The target, an actinomycete diadenosine tetraphosphate (Ap4A) hydrolase of the HIT family: MRYPKAVTSRPTPHSGCLFCRPDDPESNEVLVEGDLVYVRRDNYPAAKGHVEVVPLRHVESYFDLTPEEAAETHELVKKARRMLDEEFHPDGYTIGINEGRAAGRTVDHVHIHLIPRYTGDVADPRGGVRHVLPGTDPDRWGA

The starting binder, a nanobody: QVQLQESGGGLVQAGGSLRLSCAASGNSISYFRMGWYRQAPGKEREFVAAIGIFGRTDYADSVKGRFTISRDNAKNTVYLQMNSLKPEDTAVYYCASLFGSYWGQGTQVTVSS

A model of the two together, with the target as the first chain:
């Protein structure tokens, strides 16, 4: 059943943006429903339990979040992590934002990736987020 | 996945009170903005009240001042206290997550004149 529009103060959806329509079950599986921010499962997860933390307002840049949105974003990242700990028992997390097309953003609505990590999911996890670009060599750090 | 079960409906005279309960199982409601909706015969389902995970409440204009939504996360339960009931409050009342992912089966409230 669809969420009635007239009953809450919700931002106007931007045309064609799936993140603006958390109530559409065809596009979104919502796990946490905050006042300004929500948590959804990624449709194409990088790892078991991959979720995104997403503001309800259509805002394109992380740096344009209001202070209230930013504070709630942090609270929902923490809440999502606790939920994922209980469900999947990961060994760690990779947390990141693709700000701008040069960083790989494909949907122009802020979404914070929370990606559970499991011991052995890659042969050598050292370097972490540096691997978004080629050439990371952690062995050079110890030599 | 969350399963929701409403209770506390019934027949009450105008001016009376009822308290509806919505018991959840399968997952914690602490993750969801929860709400009550109602549907009268021949009418579309309409919003009544909502409570967020941080305690913010919202009400339809027709029930403000008469209805109070609350939640008890330790009991995994949402409540709707309905005071000063009117015949126009007669409906099936549904508990749901705000985005509509989970719905209860409904409980009948009938307010006699």
């Amino acid at each position: 059943m669809r969420y009635p529009k007239a009953v809450t103060s919700r931002p106007t959806p931007h045309s064609g943006c799936l993140f603006c329509r958390p109530d559409d079950p065809e596009s979104n599986e919502v796990l946490v429903e905050g006042d300004l921010v929500y948590v959804r499962r990624d449709n194409y997860p990088a790892a078991k339990g991959h979720v995104e933390v997403v503001p309800l307002r259509h805002v394109e840049s992380y740096f344009d979040l209001t202070p209230e949105e930013a504070a709630e974003t942090h609270e929902l990242v923490k809440k999502a992590r606790r939920m994922l700990d209980e469900e999947f028992h990961p060994d760690g997390y990779t947390i990141g934002i693709n700000e701008g097309r040069a960083a790989g953003r494909t949907v122009d609505h802020v979404h914070i990736h929370l990606i559970p990590r499991y011991t052995g999911d890659v042969a050598d996890p050292r370097g972490g987020v540096r691997h978004v670009l080629p050439g990371t060599d952690p062995d050079r750090w110890g030599a | 996945q969350v399963q929701l079960q409403e209770s506390g409906g019934g027949l009450v005279q105008a001016g009376g009170s009822l308290r509806l309960s919505c018991a959840a199982s399968g997952n914690s409601i602490s993750y969801f903005r929860m709400g009550w909706y109602r549907q009268a015969p021949g009418k579309e389902r309409e919003f009544v009240a909502a409570i967020g995970i941080f305690g913010r409440t919202d009400y339809a204009d027709s029930v403000k001042g008469r209805f109070t939504i609350s939640r008890d996360n330790a009991k995994n339960t949402v409540y709707l206290q309905m005071n000063s009931l009117k015949p126009e409050d007669t409906a099936v009342y549904y508990c749901a997550s705000l985005f509509g992912s989970y719905w209860g089966q409904g409980t009948q409230v009938t307010v006699s004149s």

The site centres on the target strand L31, V32 and E33, with loops carrying P22 to P25 and D35 and a helix bearing E72, E75, L76 and K79. The binder meets the strand with CDR1 and CDR3, and the helix mainly with CDR2. Numbering is sequential along each chain, with no antibody scheme.

All structures and binding outcomes here are computer predictions, not measurements. Each variant is compared with its parent, the best design so far.

## Positions 30 and 98

Does the S30R/L98G variant hold the target more tightly? Seemingly not; its predicted grip loosens greatly. In the parent, binder S30 grazes target K79, while L98 rests on target Y3 and hydrogen-bonds through its backbone to E33. The variant cannot be placed reliably, leaving the cause unclear.

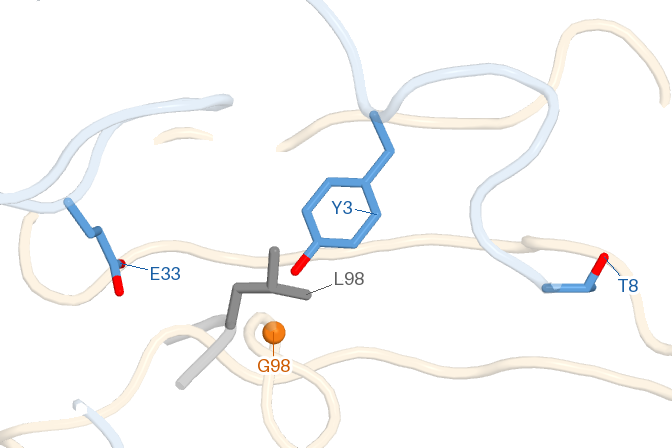
L98G near target Y3, T8 and E33, with the old side chain gray, the new orange and target residues blue. These views use one predicted model apiece and draw its polar contacts as dashes; the text counts only contacts that most of the models share.

## Positions 31 and 56

Does Y31S/R56H help or harm? It helps predicted binding and becomes the parent. In CDR1, serine keeps the tyrosine's contact with target V32 and backbone bond to E33, but gives up K79 and M83. In CDR2, histidine only brushes target D35, as arginine did. The contacts do not explain the gain, and neither replacement can take sole credit.

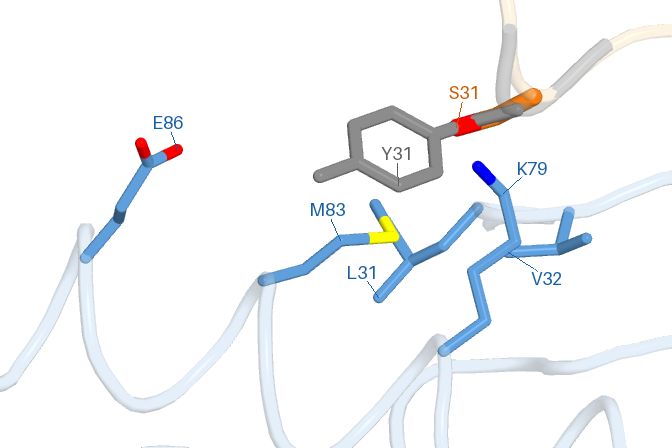
Y31S near target V32, K79 and M83.

## Positions 30 and 54

Is S30R/F54S an improvement? No, it is a large predicted step backward. Arginine brings positive charge close to target K79, while serine loses the phenylalanine's packing on target E72 and E75. The binder shifts, and both repulsion and lost packing may contribute.

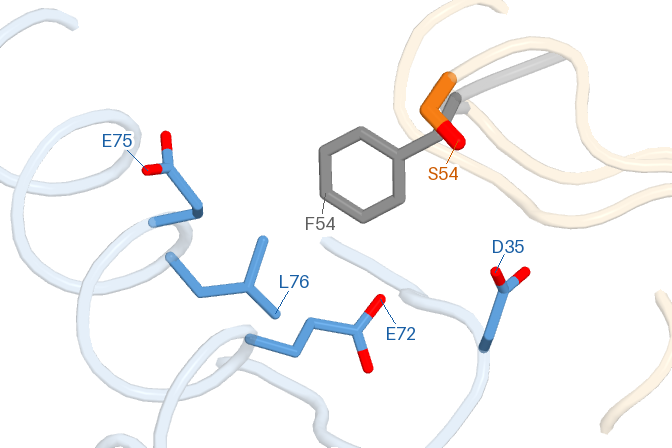
F54S near target D35, E72, E75 and L76.

## Positions 32 and 33

Is F32W/R33Y affinity-enhancing, reducing or neutral? Strongly reducing, by prediction. In the parent's CDR1, F32 lies against target L31 and E33, and R33 lightly touches E33 and D35. Two bulky rings may crowd the strand, but no dependable pose emerges to check this.

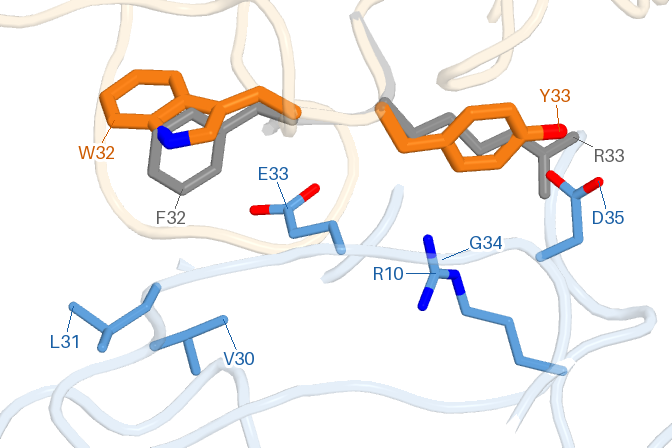
F32W/R33Y laid onto the parent's pose, near target L31, E33 and D35.

## Positions 32 and 54

What happens with F32Y/F54N? Predicted binding weakens. Tyrosine keeps target E33 but loses L31, and asparagine barely reaches target E72, where phenylalanine covered E72 and E75. Both add polarity where a nonpolar ring was packing, so either could be responsible.

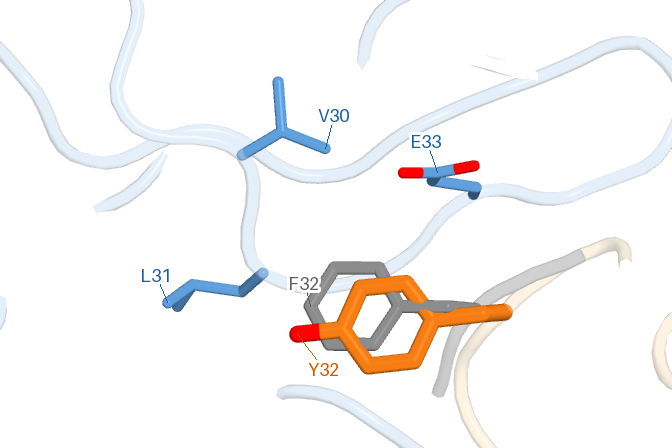
F32Y near target V30, L31 and E33.

## Positions 53 and 98

Is I53V/L98G a gain, a loss or neutral? A predicted loss. The shorter valine in CDR2 keeps target K79 but loses G34, while glycine preserves the backbone bond to target E33. Binder F32 also leaves target L31. Thinner packing may be the cost, though the two effects cannot be separated.

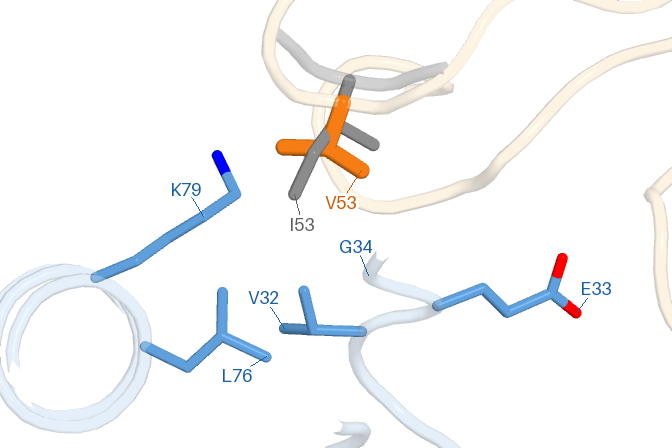
I53V near target G34, L76 and K79.

## Position 101

Does S101R tighten the hold? Seemingly yes; predicted binding improves, and this becomes the parent. Serine in CDR3 had no steady partner. Arginine reaches a target loop, hydrogen-bonding to the backbone of P22 and N28 and lying against P25. Its length and multiple hydrogen-bond donors probably suit the loop's exposed carbonyls.

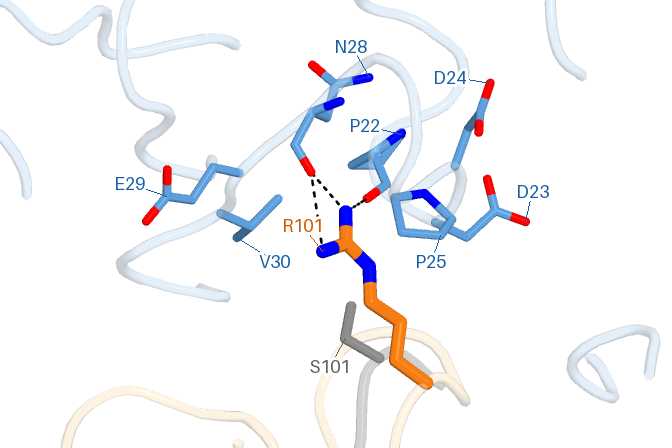
S101R near target P22, P25 and N28.

## Position 31

Does S31A help or harm? Neither, really, in the prediction, so serine stays. Alanine makes the same contact with target V32 and the same backbone bond to E33, suggesting that the hydroxyl is dispensable.

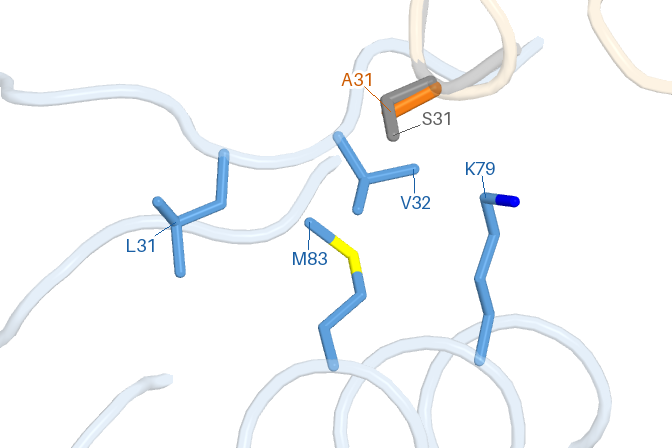
S31A near target L31, V32, K79 and M83.

## Position 99

Is F99Y an improvement? No, predicted binding falls sharply. Binder F99 nestles among target R10, P22, D23, V30, E33 and L56. Tyrosine retains only P22, D23 and E33 and loses its backbone bond to E33, while binder R101 loses its bond to P22. The added hydroxyl probably fits poorly in this partly nonpolar pocket.

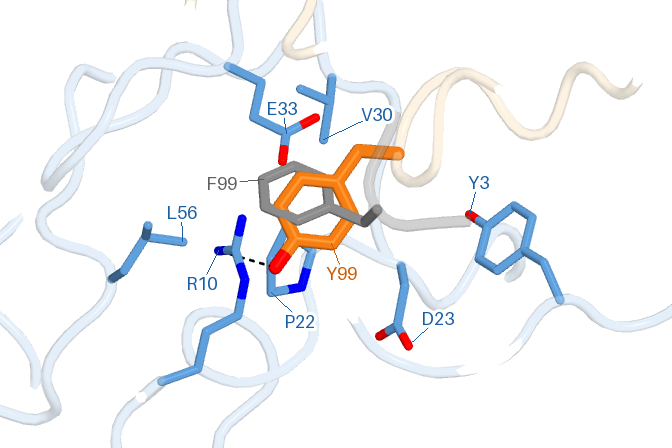
F99Y near target P22, D23, V30, E33 and L56.

## Position 33

Does R33Y enhance affinity, reduce it or leave it alone? It reduces predicted affinity. In this parent, binder R33 packs against target E33 and forms a salt bridge with D35. Tyrosine touches target V7 and D35 and makes a backbone bond to E33, but cannot pair charges. Binder F99 also loses its bond to E33. The new packing apparently fails to repay these losses.

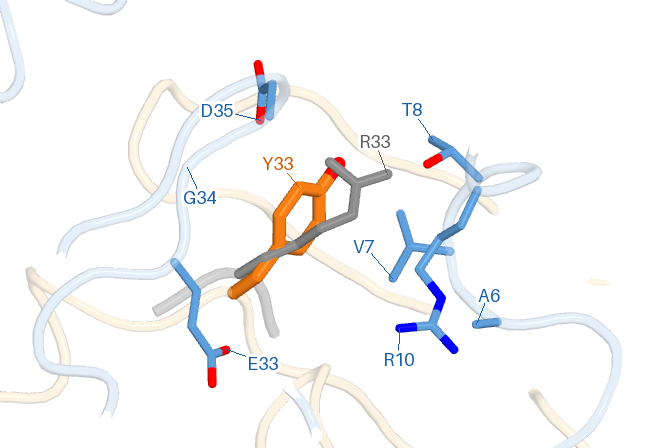
R33Y near target V7, E33 and D35.

## Positions 32 and 98

What does F32S/L98I do to binding? It weakens it, by prediction. Serine gives up the ring's contact with target L31, and isoleucine loses the leucine's packing on target V30 and backbone bond to E33. Branching close to the backbone may disturb CDR3, but the serine could equally be responsible.

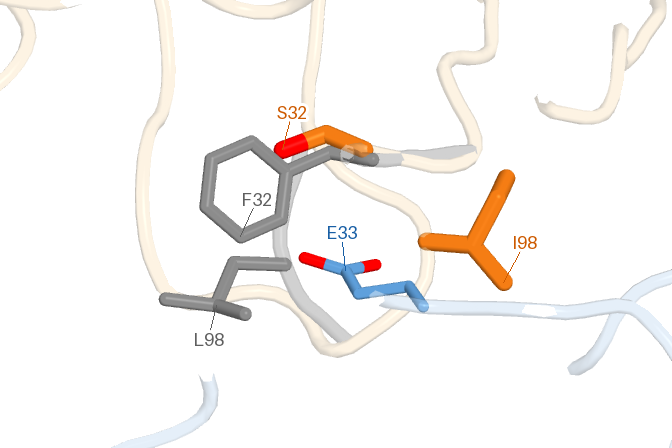
F32S/L98I near target E33, with the parent laid onto the variant's pose.

## Position 98

Is L98G alone a gain, a loss or neutral? A predicted gain, and the new parent. Glycine gives up packing on target V30 but keeps the backbone bond to E33. No new contact explains this; flexibility may help CDR3 settle. The earlier losses involving L98G may therefore reflect its partner replacements or the different parents.

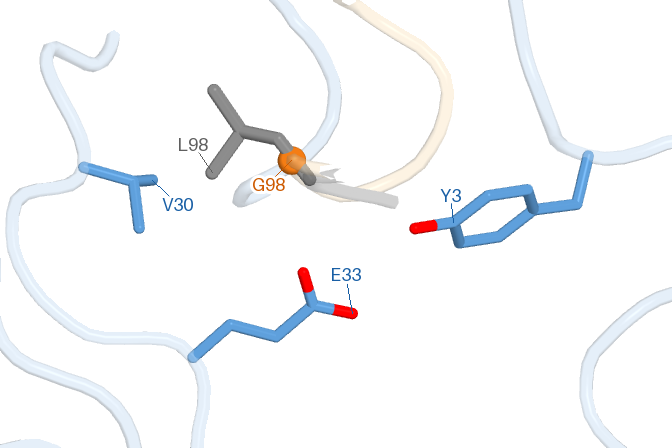
L98G near target Y3, V30 and E33.

## Position 99 beside G98

Does F99Y grip more tightly in this parent? Seemingly not; the predicted grip loosens. Tyrosine keeps most of the pocket, adds target T8 and hydrogen-bonds to the backbone of G34. However, it again loses target V30, and binder R33 stops packing on E33. An extra hydrogen bond apparently does not compensate for a disturbed fit.

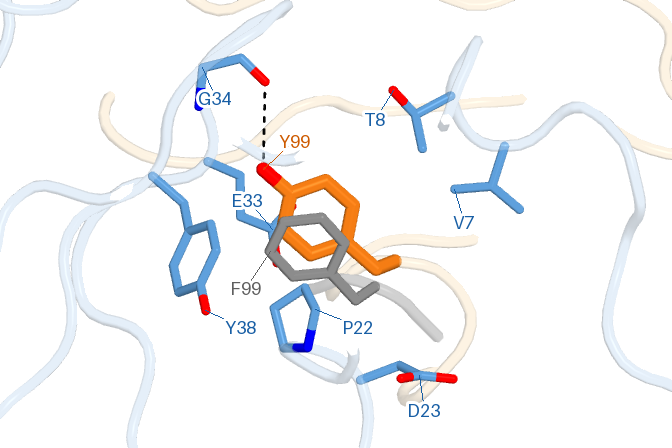
F99Y near target T8, P22, E33, G34 and Y38.

## Positions 33 and 97

Does R33K/S97D help or harm? It greatly harms predicted binding. Lysine, though still positive, keeps none of the arginine's contacts with target E33 and D35. Aspartate puts negative charge near target E33, which serine only skimmed. The binder shifts, and its H56 and R101 lose bonds to target D35 and N28 respectively. Repulsion and the missing salt bridge may both matter.

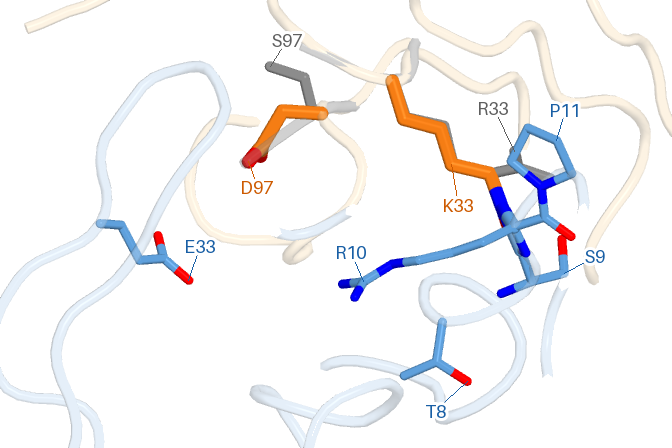
R33K/S97D near target R10 and E33, with the parent laid onto the variant's pose.

## Position 54

Is F54M an improvement? No, it is a predicted step backward. Methionine still meets target E72 and E75 but loses L76, and neighbouring binder I53 leaves target G34. A broad ring seems to cover this helix better than a flexible chain.

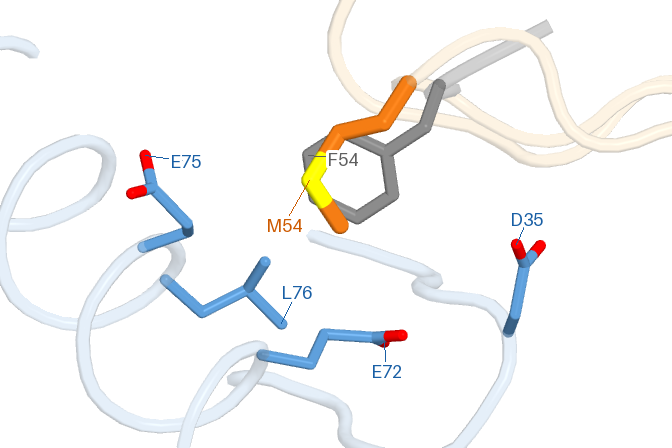
F54M near target E72, E75 and L76.

## Positions 30 and 99

Is S30P/F99H affinity-enhancing, reducing or neutral? Strongly reducing, by prediction. Proline constrains CDR1 near target K79, and histidine replaces the ring packed against target P22, V30, Y38 and L56 with a smaller, polar one. Without a trustworthy pose, the cause remains open.

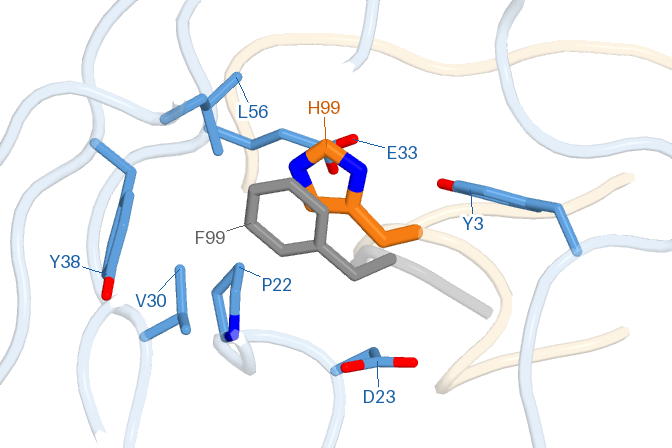
F99H laid onto the parent's pose, near target P22, V30, Y38 and L56.

## What this target wants

The best design carries Y31S/R56H/L98G/S101R. It is predicted to bind far better than the start, with moderate confidence in its interface.

Its sequence: QVQLQESGGGLVQAGGSLRLSCAASGNSISSFRMGWYRQAPGKEREFVAAIGIFGHTDYADSVKGRFTISRDNAKNTVYLQMNSLKPEDTAVYYCASGFGRYWGQGTQVTVSS

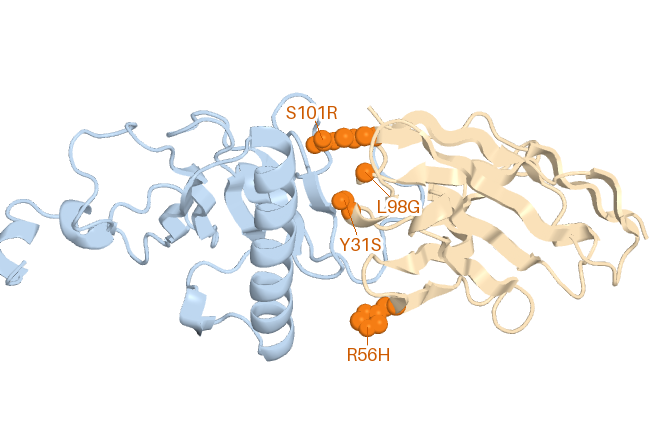
The final complex, target pale blue and binder pale orange, with side chains that differ from the start as orange spheres.

The predictions favor a binder that anchors on target E33 through backbone hydrogen bonds from positions 31, 33, 98 and 99. Small residues suit two of these: serine or alanine at 31 and, in the final context, glycine at 98. Phenylalanine is preferred at 99 for the pocket around target V30, and at 54 for the helix at E72, E75 and L76. Arginine at 33 pairs with target D35, which binder H56 also hydrogen-bonds, while arginine at 101 reaches the backbone of target P22 and N28.

The predictions disfavor tyrosine at binder 33 or 99 and methionine at 54. Evidence from paired replacements is less certain, but suggests keeping binder F32 and I53 and avoiding positive charge near target K79 or negative charge near target E33.